# How side-chain changes shape a nanobody's predicted fit to a cupin domain

The surface this nanobody covers is a stretch of β-strands and adjoining loops, with aromatic and aliphatic side chains set among many acidic ones. It belongs to an (S)-ureidoglycine aminohydrolase cupin domain-containing protein from Alphaproteobacteria. Every structure and binding outcome here is computed, not measured.

Target sequence: MATPSIVSFDSVSPEREESLPAAEKLISGTPHQLTENIYEGASGKFFTGFWSSDIGKWHVNYDGEEEFCHILEGEIILTSTEGEAQEFRAGDRFVVPAGFTGTWETVVPCKKLYVISLVG

Starting nanobody: QVQLVESGGGLVQSGDSLRLSCTASGRTFGVIRMGWYRQAPGKRRELVADILGVDIPKYADSVKGRFTISRDNTKDTVYLQMNSLKPEDTAVYYCNAVTLHGTSEYWGKGTQVTVSS

The two are predicted to dock like this:
């Protein structure tokens, strides 16, 4: 079998998806989101690309998703359902582990590079 | 924008089988979870089964061992094989899909399953 080709982000014309959090998850604001899906692995369990959000706050549940985030622009706050909050801004890198439940708040319009793995 | 279209519902007798299917169309990249919920008249909508990726299923206790969920690796289609149907399974069955980042959730219009005794 031939070796699969390396995928450069620069060589991809990504599908772009505009979205909003589901109404039942939205807490405040009108956080328009844009997802630029660069790569999905052959297994269907690995995803990477860019995501951005306007100011707003919504409930998140990482049921079966594990996400590496590199914040490129802006500021966000992640708060667990137990009330523990962490703030991240441009240059910060973090992981949201599978099972995390809480809120994402975009405080300054943000953009991130993401890598998501599905875990089961 | 993801559209979900269900098929396979109908009227059957207790003990019969049915196979539901749901096809996602539109911008389907990043649909990480698909599944089935059901709602009987006067009851809350409840999870029946869902599948994360293509191979991580989850089932409600009431259907374990009788229902099987699967997802086509090359298509945005999810199936629910419903065996040993009981009158208690009578409901409208709704397809559900969730995209990356957990912020977008889509629902089908539903398909009726009626199980007579």
């Amino acid at each position: 079998m031939a070796t699969p080709s390396i995928v450069s982000f620069d060589s991809v014309s990504p599908e772009r998806e505009e979205s909003l959090p589901a109404a039942e998850k939205l807490i405040s604001g009108t956080p328009h989101q844009l997802t630029e899906n660069i790569y999905e692995g052959a297994s269907g369990k690995f995803f990477t690309g860019f995501w951005s959000s306007d100011i707003g706050k919504w409930h998140v549940n990482y049921d079966g998703e594990e996400e590496f985030c590199h914040i490129l622009e802006g500021e966000i706050i992640l708060t667990s359902t137990e009330g523990e909050a962490q703030e991240f801004r441009a240059g910060d890198r973090f992981v949201v582990p599978a099972g995390f439940t809480g809120t994402w708040e975009t405080v300054v319009p943000c953009k991130k590079l993401y890598v998501i793995s599905l875990v089961g | 924008q993801v559209q979900l279209v269900e098929s396979g519902g109908g009227l059957v007798q207790s003990g019969d089988s049915l196979r539901l299917s749901c096809t996602a169309s539109g911008r389907t990249f990043g649909v990480i979870r698909m599944g089935w919920y059901r709602q009987a008249p006067g009851k809350r909508r409840e999870l029946v089964a869902d599948i994360l990726g293509v191979d991580i299923p989850k089932y409600a206790d009431s259907v374990k061992g009788r229902f099987t969920i699967s997802r086509d690796n090359t298509k945005d289609t999810v199936y629910l094989q419903m065996n040993s149907l009981k009158p208690e399974d009578t409901a409208v069955y709704y397809c559900n899909a969730v995209t990356l980042h957990g912020t977008s959730e889509y629902w089908g219009k539903g398909t009726q399953v009626t199980v007579s005794s």

Numbering runs sequentially along each chain, without an antibody scheme. Mutations are always in the binder, and the residues they touch are the target's. Each design modifies the running best, initially the starting nanobody, and is compared with it.

## 1. G53E+G102D

G53 in CDR2 grazes the target's L118, while G102 in CDR3 hydrogen-bonds to K25 through its backbone. Predicted affinity falls sharply. The model cannot place this variant reliably. Extra negative charge or crowding could be responsible, but the two mutations cannot be separated.

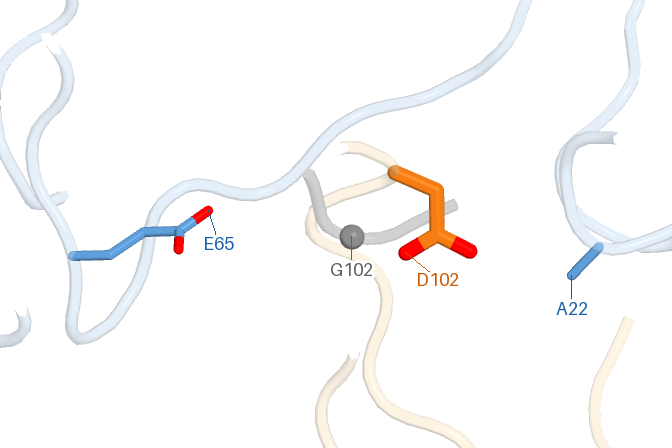
G102D near target A22 and E65, with the old side chain gray, the new one orange and target residues blue. Here and below, any dashes link polar atoms that lie close in one sampled model; only those that persist from model to model count as bonds in the text.

## 2. L52F

L52 in CDR2 rests against the target's G64 and L118. With phenylalanine, the nanobody is predicted to bind more weakly. The ring keeps only G64, and binder I32, R33 and L100 each lose a contact, suggesting that its bulk disturbs the surrounding fit.

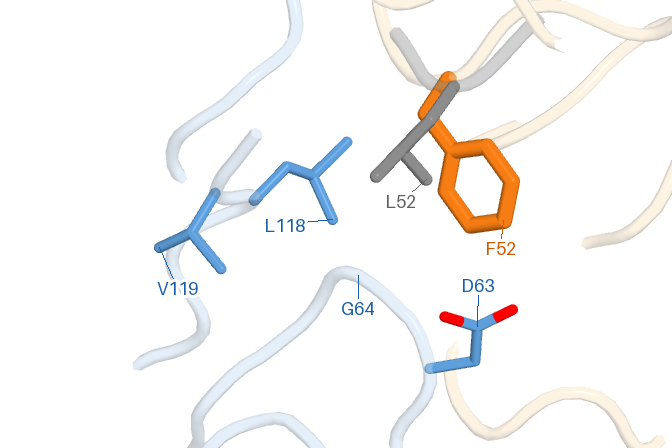
L52F beside target D63, G64, L118 and V119.

## 3. I56V

I56 in CDR2 touches G120, the target's last residue. The prediction is essentially unchanged, so isoleucine stays. Valine still reaches G120, and binder framework residue K75 gains a salt bridge to target E40. The missing methyl group seems to matter little here.

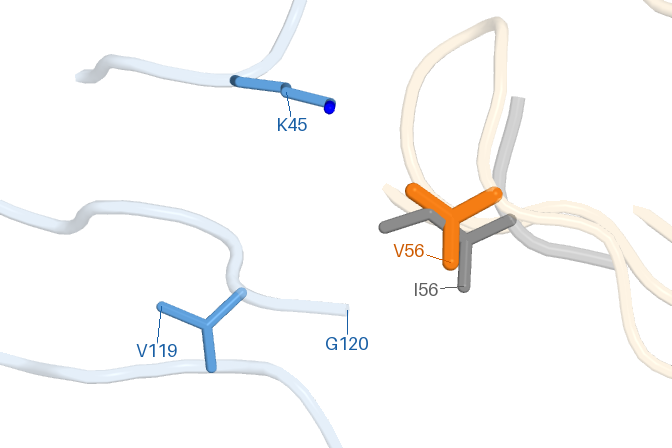
I56V beside target K45, V119 and G120.

## 4. T99Y

T99 in CDR3 only brushes the target's E17. The design ties by the score and is not kept. Tyrosine finds no lasting partner, so it probably adds little. Binder R27 gains contact with target E17, while binder I32, K58 and Y106 each lose an interaction.

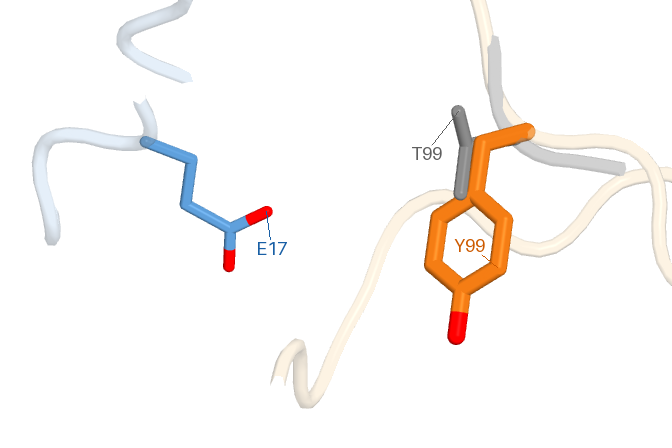
T99Y near target E17.

## 5. G53R

This time G53, with its faint contact to target L118, is changed alone. The design comes out behind in the prediction, and its binding pose is uncertain. Since both an acidic and a basic replacement appear in weaker designs, size may matter more than charge.

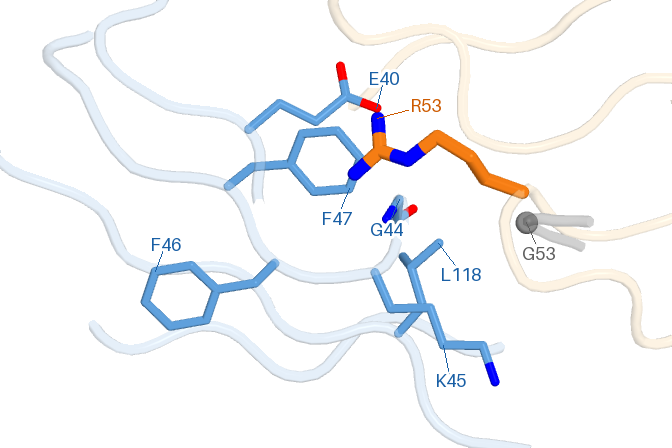
G53R laid onto the earlier design's pose, near target K45, F47 and L118.

## 6. I32F+I56L

I32 in CDR1 sits against the target's F47, E65 and L118, and I56 meets G120. The pair is inferior by the score. F32 keeps the hydrophobic partners but loses E65, while L56 adds K45. The ring may be too bulky, though neither mutation is tested alone.

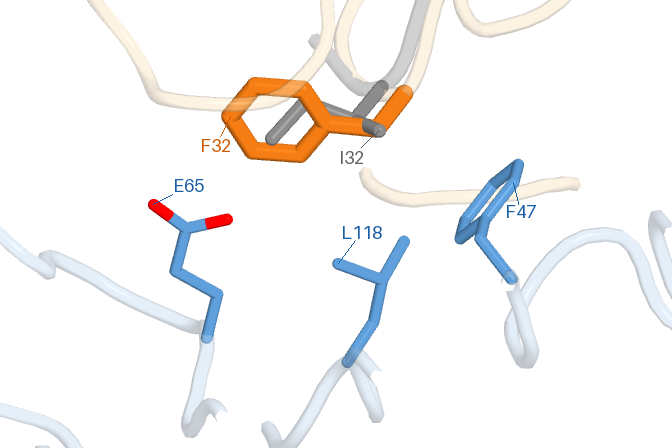
I32F beside target F47, E65 and L118.

## 7. G30L+H101G

G30 in CDR1 lies at the fringe of the target's E40 and F47, and H101 in CDR3 leans on W51 and Y114. Predicted affinity rises, making this the running best.

L30 now covers target T35 and N37, and the G101 backbone hydrogen-bonds to target E65. Binder R27 and K75 gain salt bridges to target E17 and E40, respectively, while binder F29, I32 and G102 each lose a contact. Leucine plausibly buries more surface and glycine may let CDR3 settle differently, but the credit belongs to the pair.

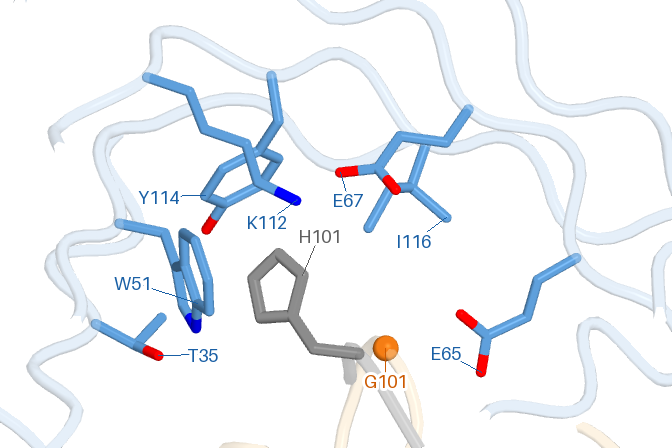
H101G among target W51, E65, Y114 and I116.

## 8. D55S

D55 in CDR2 forms a salt bridge with the target's K45. The serine version is predicted to bind more weakly and is dropped. Short and neutral, S55 hardly reaches the lysine. A new hydrogen bond from binder S104 to the backbone of target L20 apparently cannot replace the charge pair.

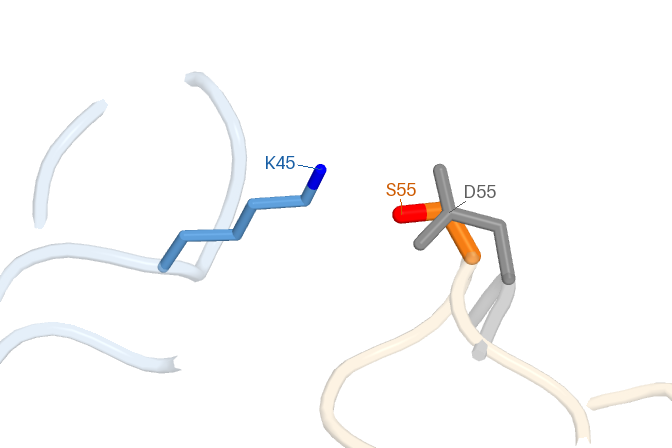
D55S beside target K45.

## 9. G101N

G101 contributes its backbone hydrogen bond to target E65. Predicted affinity holds about level, and glycine stays. Asparagine trades that bond for contact with target W51. Binder I32 regains target E65, and binder R27 loses its bridge to E17. The exchanges may cancel, and glycine does not appear essential.

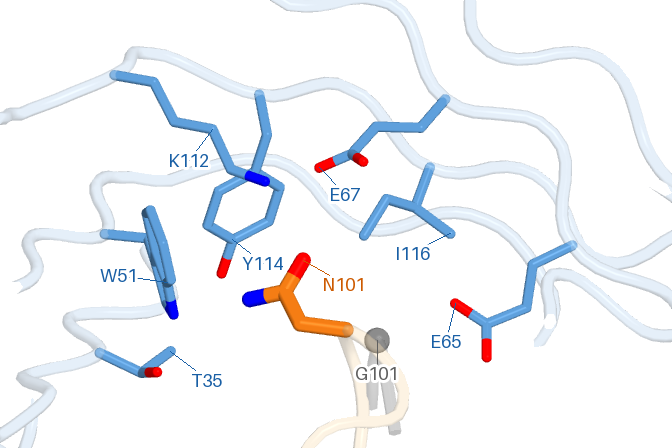
G101N among target W51, E65 and Y114.

## 10. V54P

V54 in CDR2 has no persistent partner on the target. The proline design comes out ahead in the prediction and becomes the running best. P54 nestles against target K45, although binder R27 loses its bridge to E17. Proline restricts the backbone, so it may also steady the loop beside the lysine.

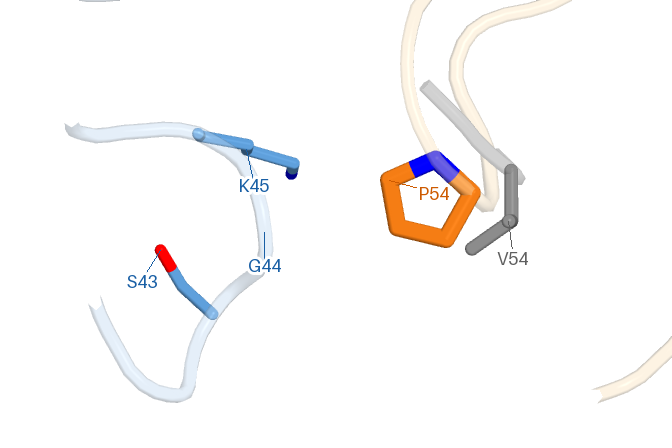
V54P beside target S43, G44 and K45.

## 11. L30Y+Y106D

L30 covers target T35 and N37. Y106 in CDR3, initially hydrogen-bonded to target E17, by now makes no steady contact. Predicted affinity falls, and both mutations are discarded.

Y30 keeps leucine's partners, reaches target E17 and hydrogen-bonds to the N37 backbone. Binder T103 gains a backbone bond to target A22, and D106 stays unengaged. These contacts do not explain the drop. Adding an acid near an acidic surface is one possible cause.

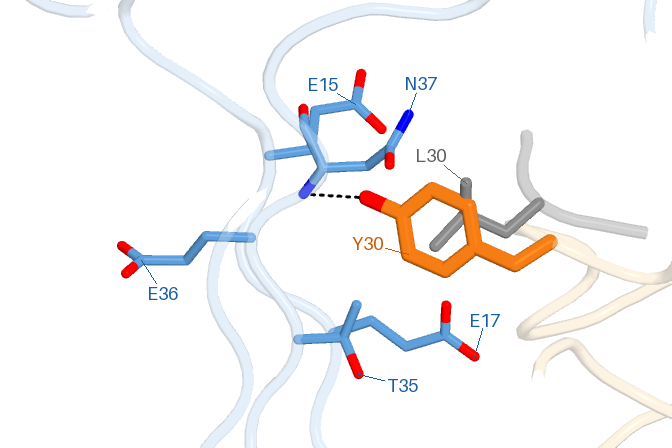
L30Y beside target E17, T35 and N37.

## 12. F29Y

F29 in CDR1 now lies against the target's E15. The tyrosine design is superior by the score and takes over as the running best. Y29 touches both E15 and E17, and binder R27 recovers its bridge to E17. The hydroxyl probably makes the ring a better neighbor for this polar patch.

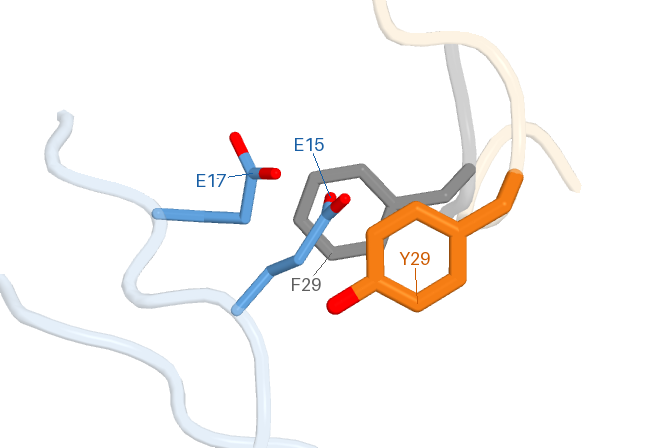
F29Y beside target E15 and E17.

## 13. L30Q

L30 at this stage rests on target N37. With glutamine, the nanobody is predicted to bind much more weakly. Q30 hydrogen-bonds to target T35 but gives up the N37 contact, and binder R27 loses a bridge to target E15. Leucine's nonpolar fit seems worth more than a hydrogen bond that must compete with water.

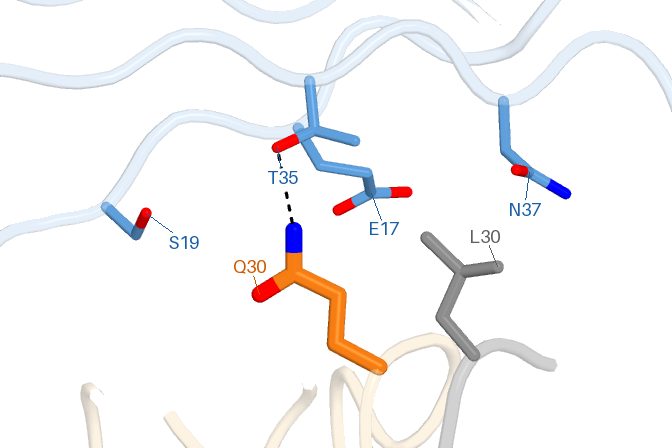
L30Q beside target E17, S19, T35 and N37.

## 14. Y29A+I32V

Y29 touches target E15 and E17, and I32 now meets only F47. Together the smaller residues come out ahead in the prediction, giving a new running best.

A29 merely skims target E40, while V32 contacts both F47 and L118. Binder I56 adds target V119, and binder K75 again pairs with target E40. Trimming may let CDR1 and CDR2 seat better, though neither mutation is isolated. Despite tyrosine's earlier predicted gain, a ring at 29 appears dispensable in this combination.

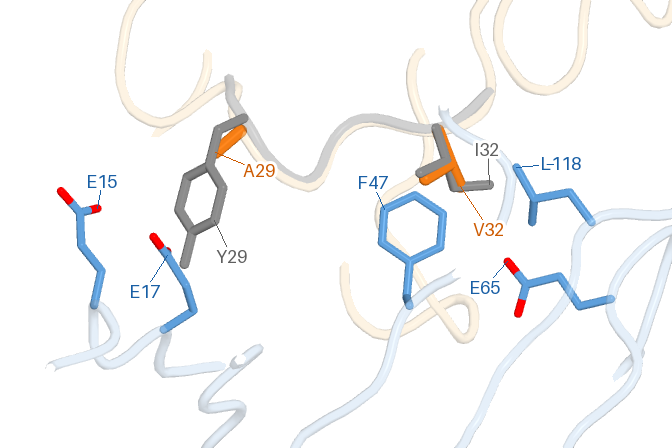
Y29A+I32V near target E15, E17, F47 and L118.

## 15. P54L+I56V

P54 touches target K45, and I56 spans K45, V119 and G120. The design is inferior by the score and is set aside. L54 has no stable contact and V56 keeps only G120, although binder L30 gains target F47. Losing proline is a plausible cause, since I56V was neutral earlier, but I56 now has more contacts to lose.

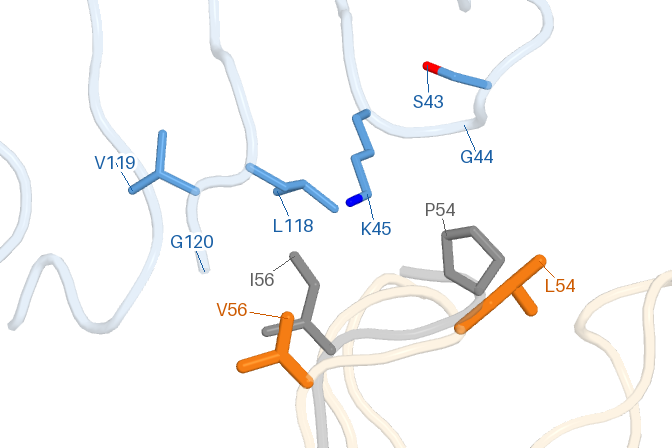
P54L+I56V near target K45, V119 and G120.

## 16. G53Y

G53 sits just within reach of target G44 and L118. Predicted affinity falls steeply. Tyrosine makes only glancing contact with K45 and L118, while binder D55 loses its salt bridge and binder I56 loses target K45 and V119. As with the other replacements here, a large side chain likely keeps CDR2 from lying close.

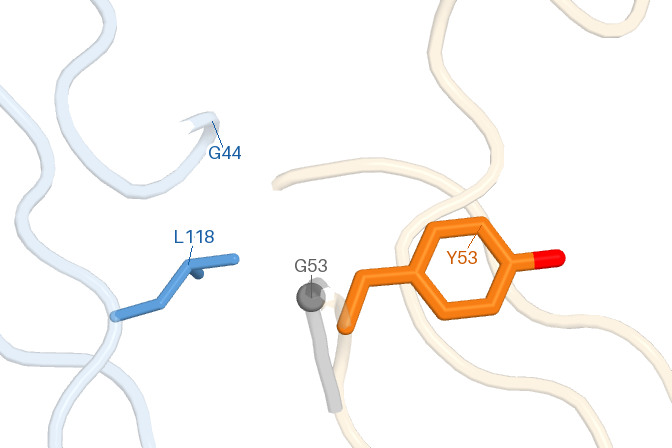
G53Y beside target G44 and L118.

## 17. I56W

I56 still spans target K45, V119 and G120. The tryptophan design comes out behind in the prediction. W56 retains those partners and adds L118, and binder L30 gains target F47, so the contacts leave the loss unexplained. The large ring may fit only with strain.

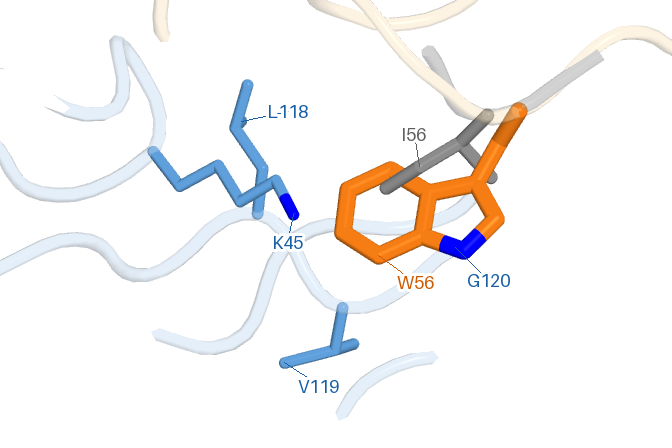
I56W beside target K45, L118, V119 and G120.

## 18. R27K

R27 in CDR1 forms salt bridges with target E15 and E17 and hydrogen-bonds to the R16 backbone. The prediction scarcely moves, and arginine stays. Lysine only grazes R16 and E17, so these bonds may contribute little, or retaining a positive charge may be enough.

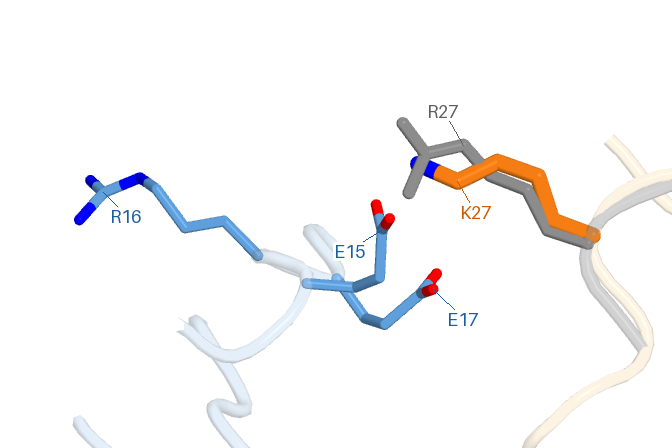
R27K beside target E15, R16 and E17.

## What this target wants from a binder

The overall best is design 14, carrying Y29A+G30L+I32V+V54P+H101G. It has a confidently modelled interface and is predicted to bind far more tightly than the starting nanobody.

Final sequence: QVQLVESGGGLVQSGDSLRLSCTASGRTALVVRMGWYRQAPGKRRELVADILGPDIPKYADSVKGRFTISRDNTKDTVYLQMNSLKPEDTAVYYCNAVTLGGTSEYWGKGTQVTVSS

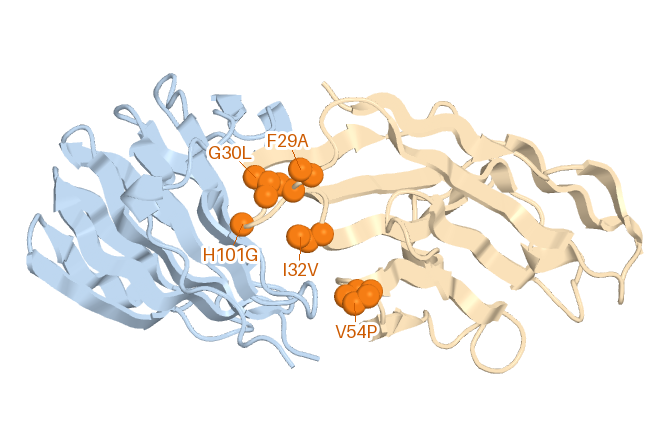
The final complex, with the target pale blue, the binder pale orange and side chains that differ from the start as orange spheres.

The predictions favor modest aliphatic side chains at the core: binder V32 and L52 around target F47, G64 and L118, and binder L30 against target N37. Binder L100, never varied, covers target F47, Y114 and I116, and either glycine or asparagine serves at 101.

In CDR2 they favor glycine at 53, proline at 54, aspartate at 55 to pair with target K45, and isoleucine at 56 along the target's C-terminus. Positive binder residues complement the acidic patches: R27 at target E15 and E17, R33 and K58 at D63, and K75 at E40. Of these, only R27 is varied, and lysine does about as well.

The predictions argue against large side chains at binder position 53, phenylalanine at 52, tryptophan at 56, glutamine at 30 and losing the charge at 55. Extra contacts alone do not guarantee a better predicted fit.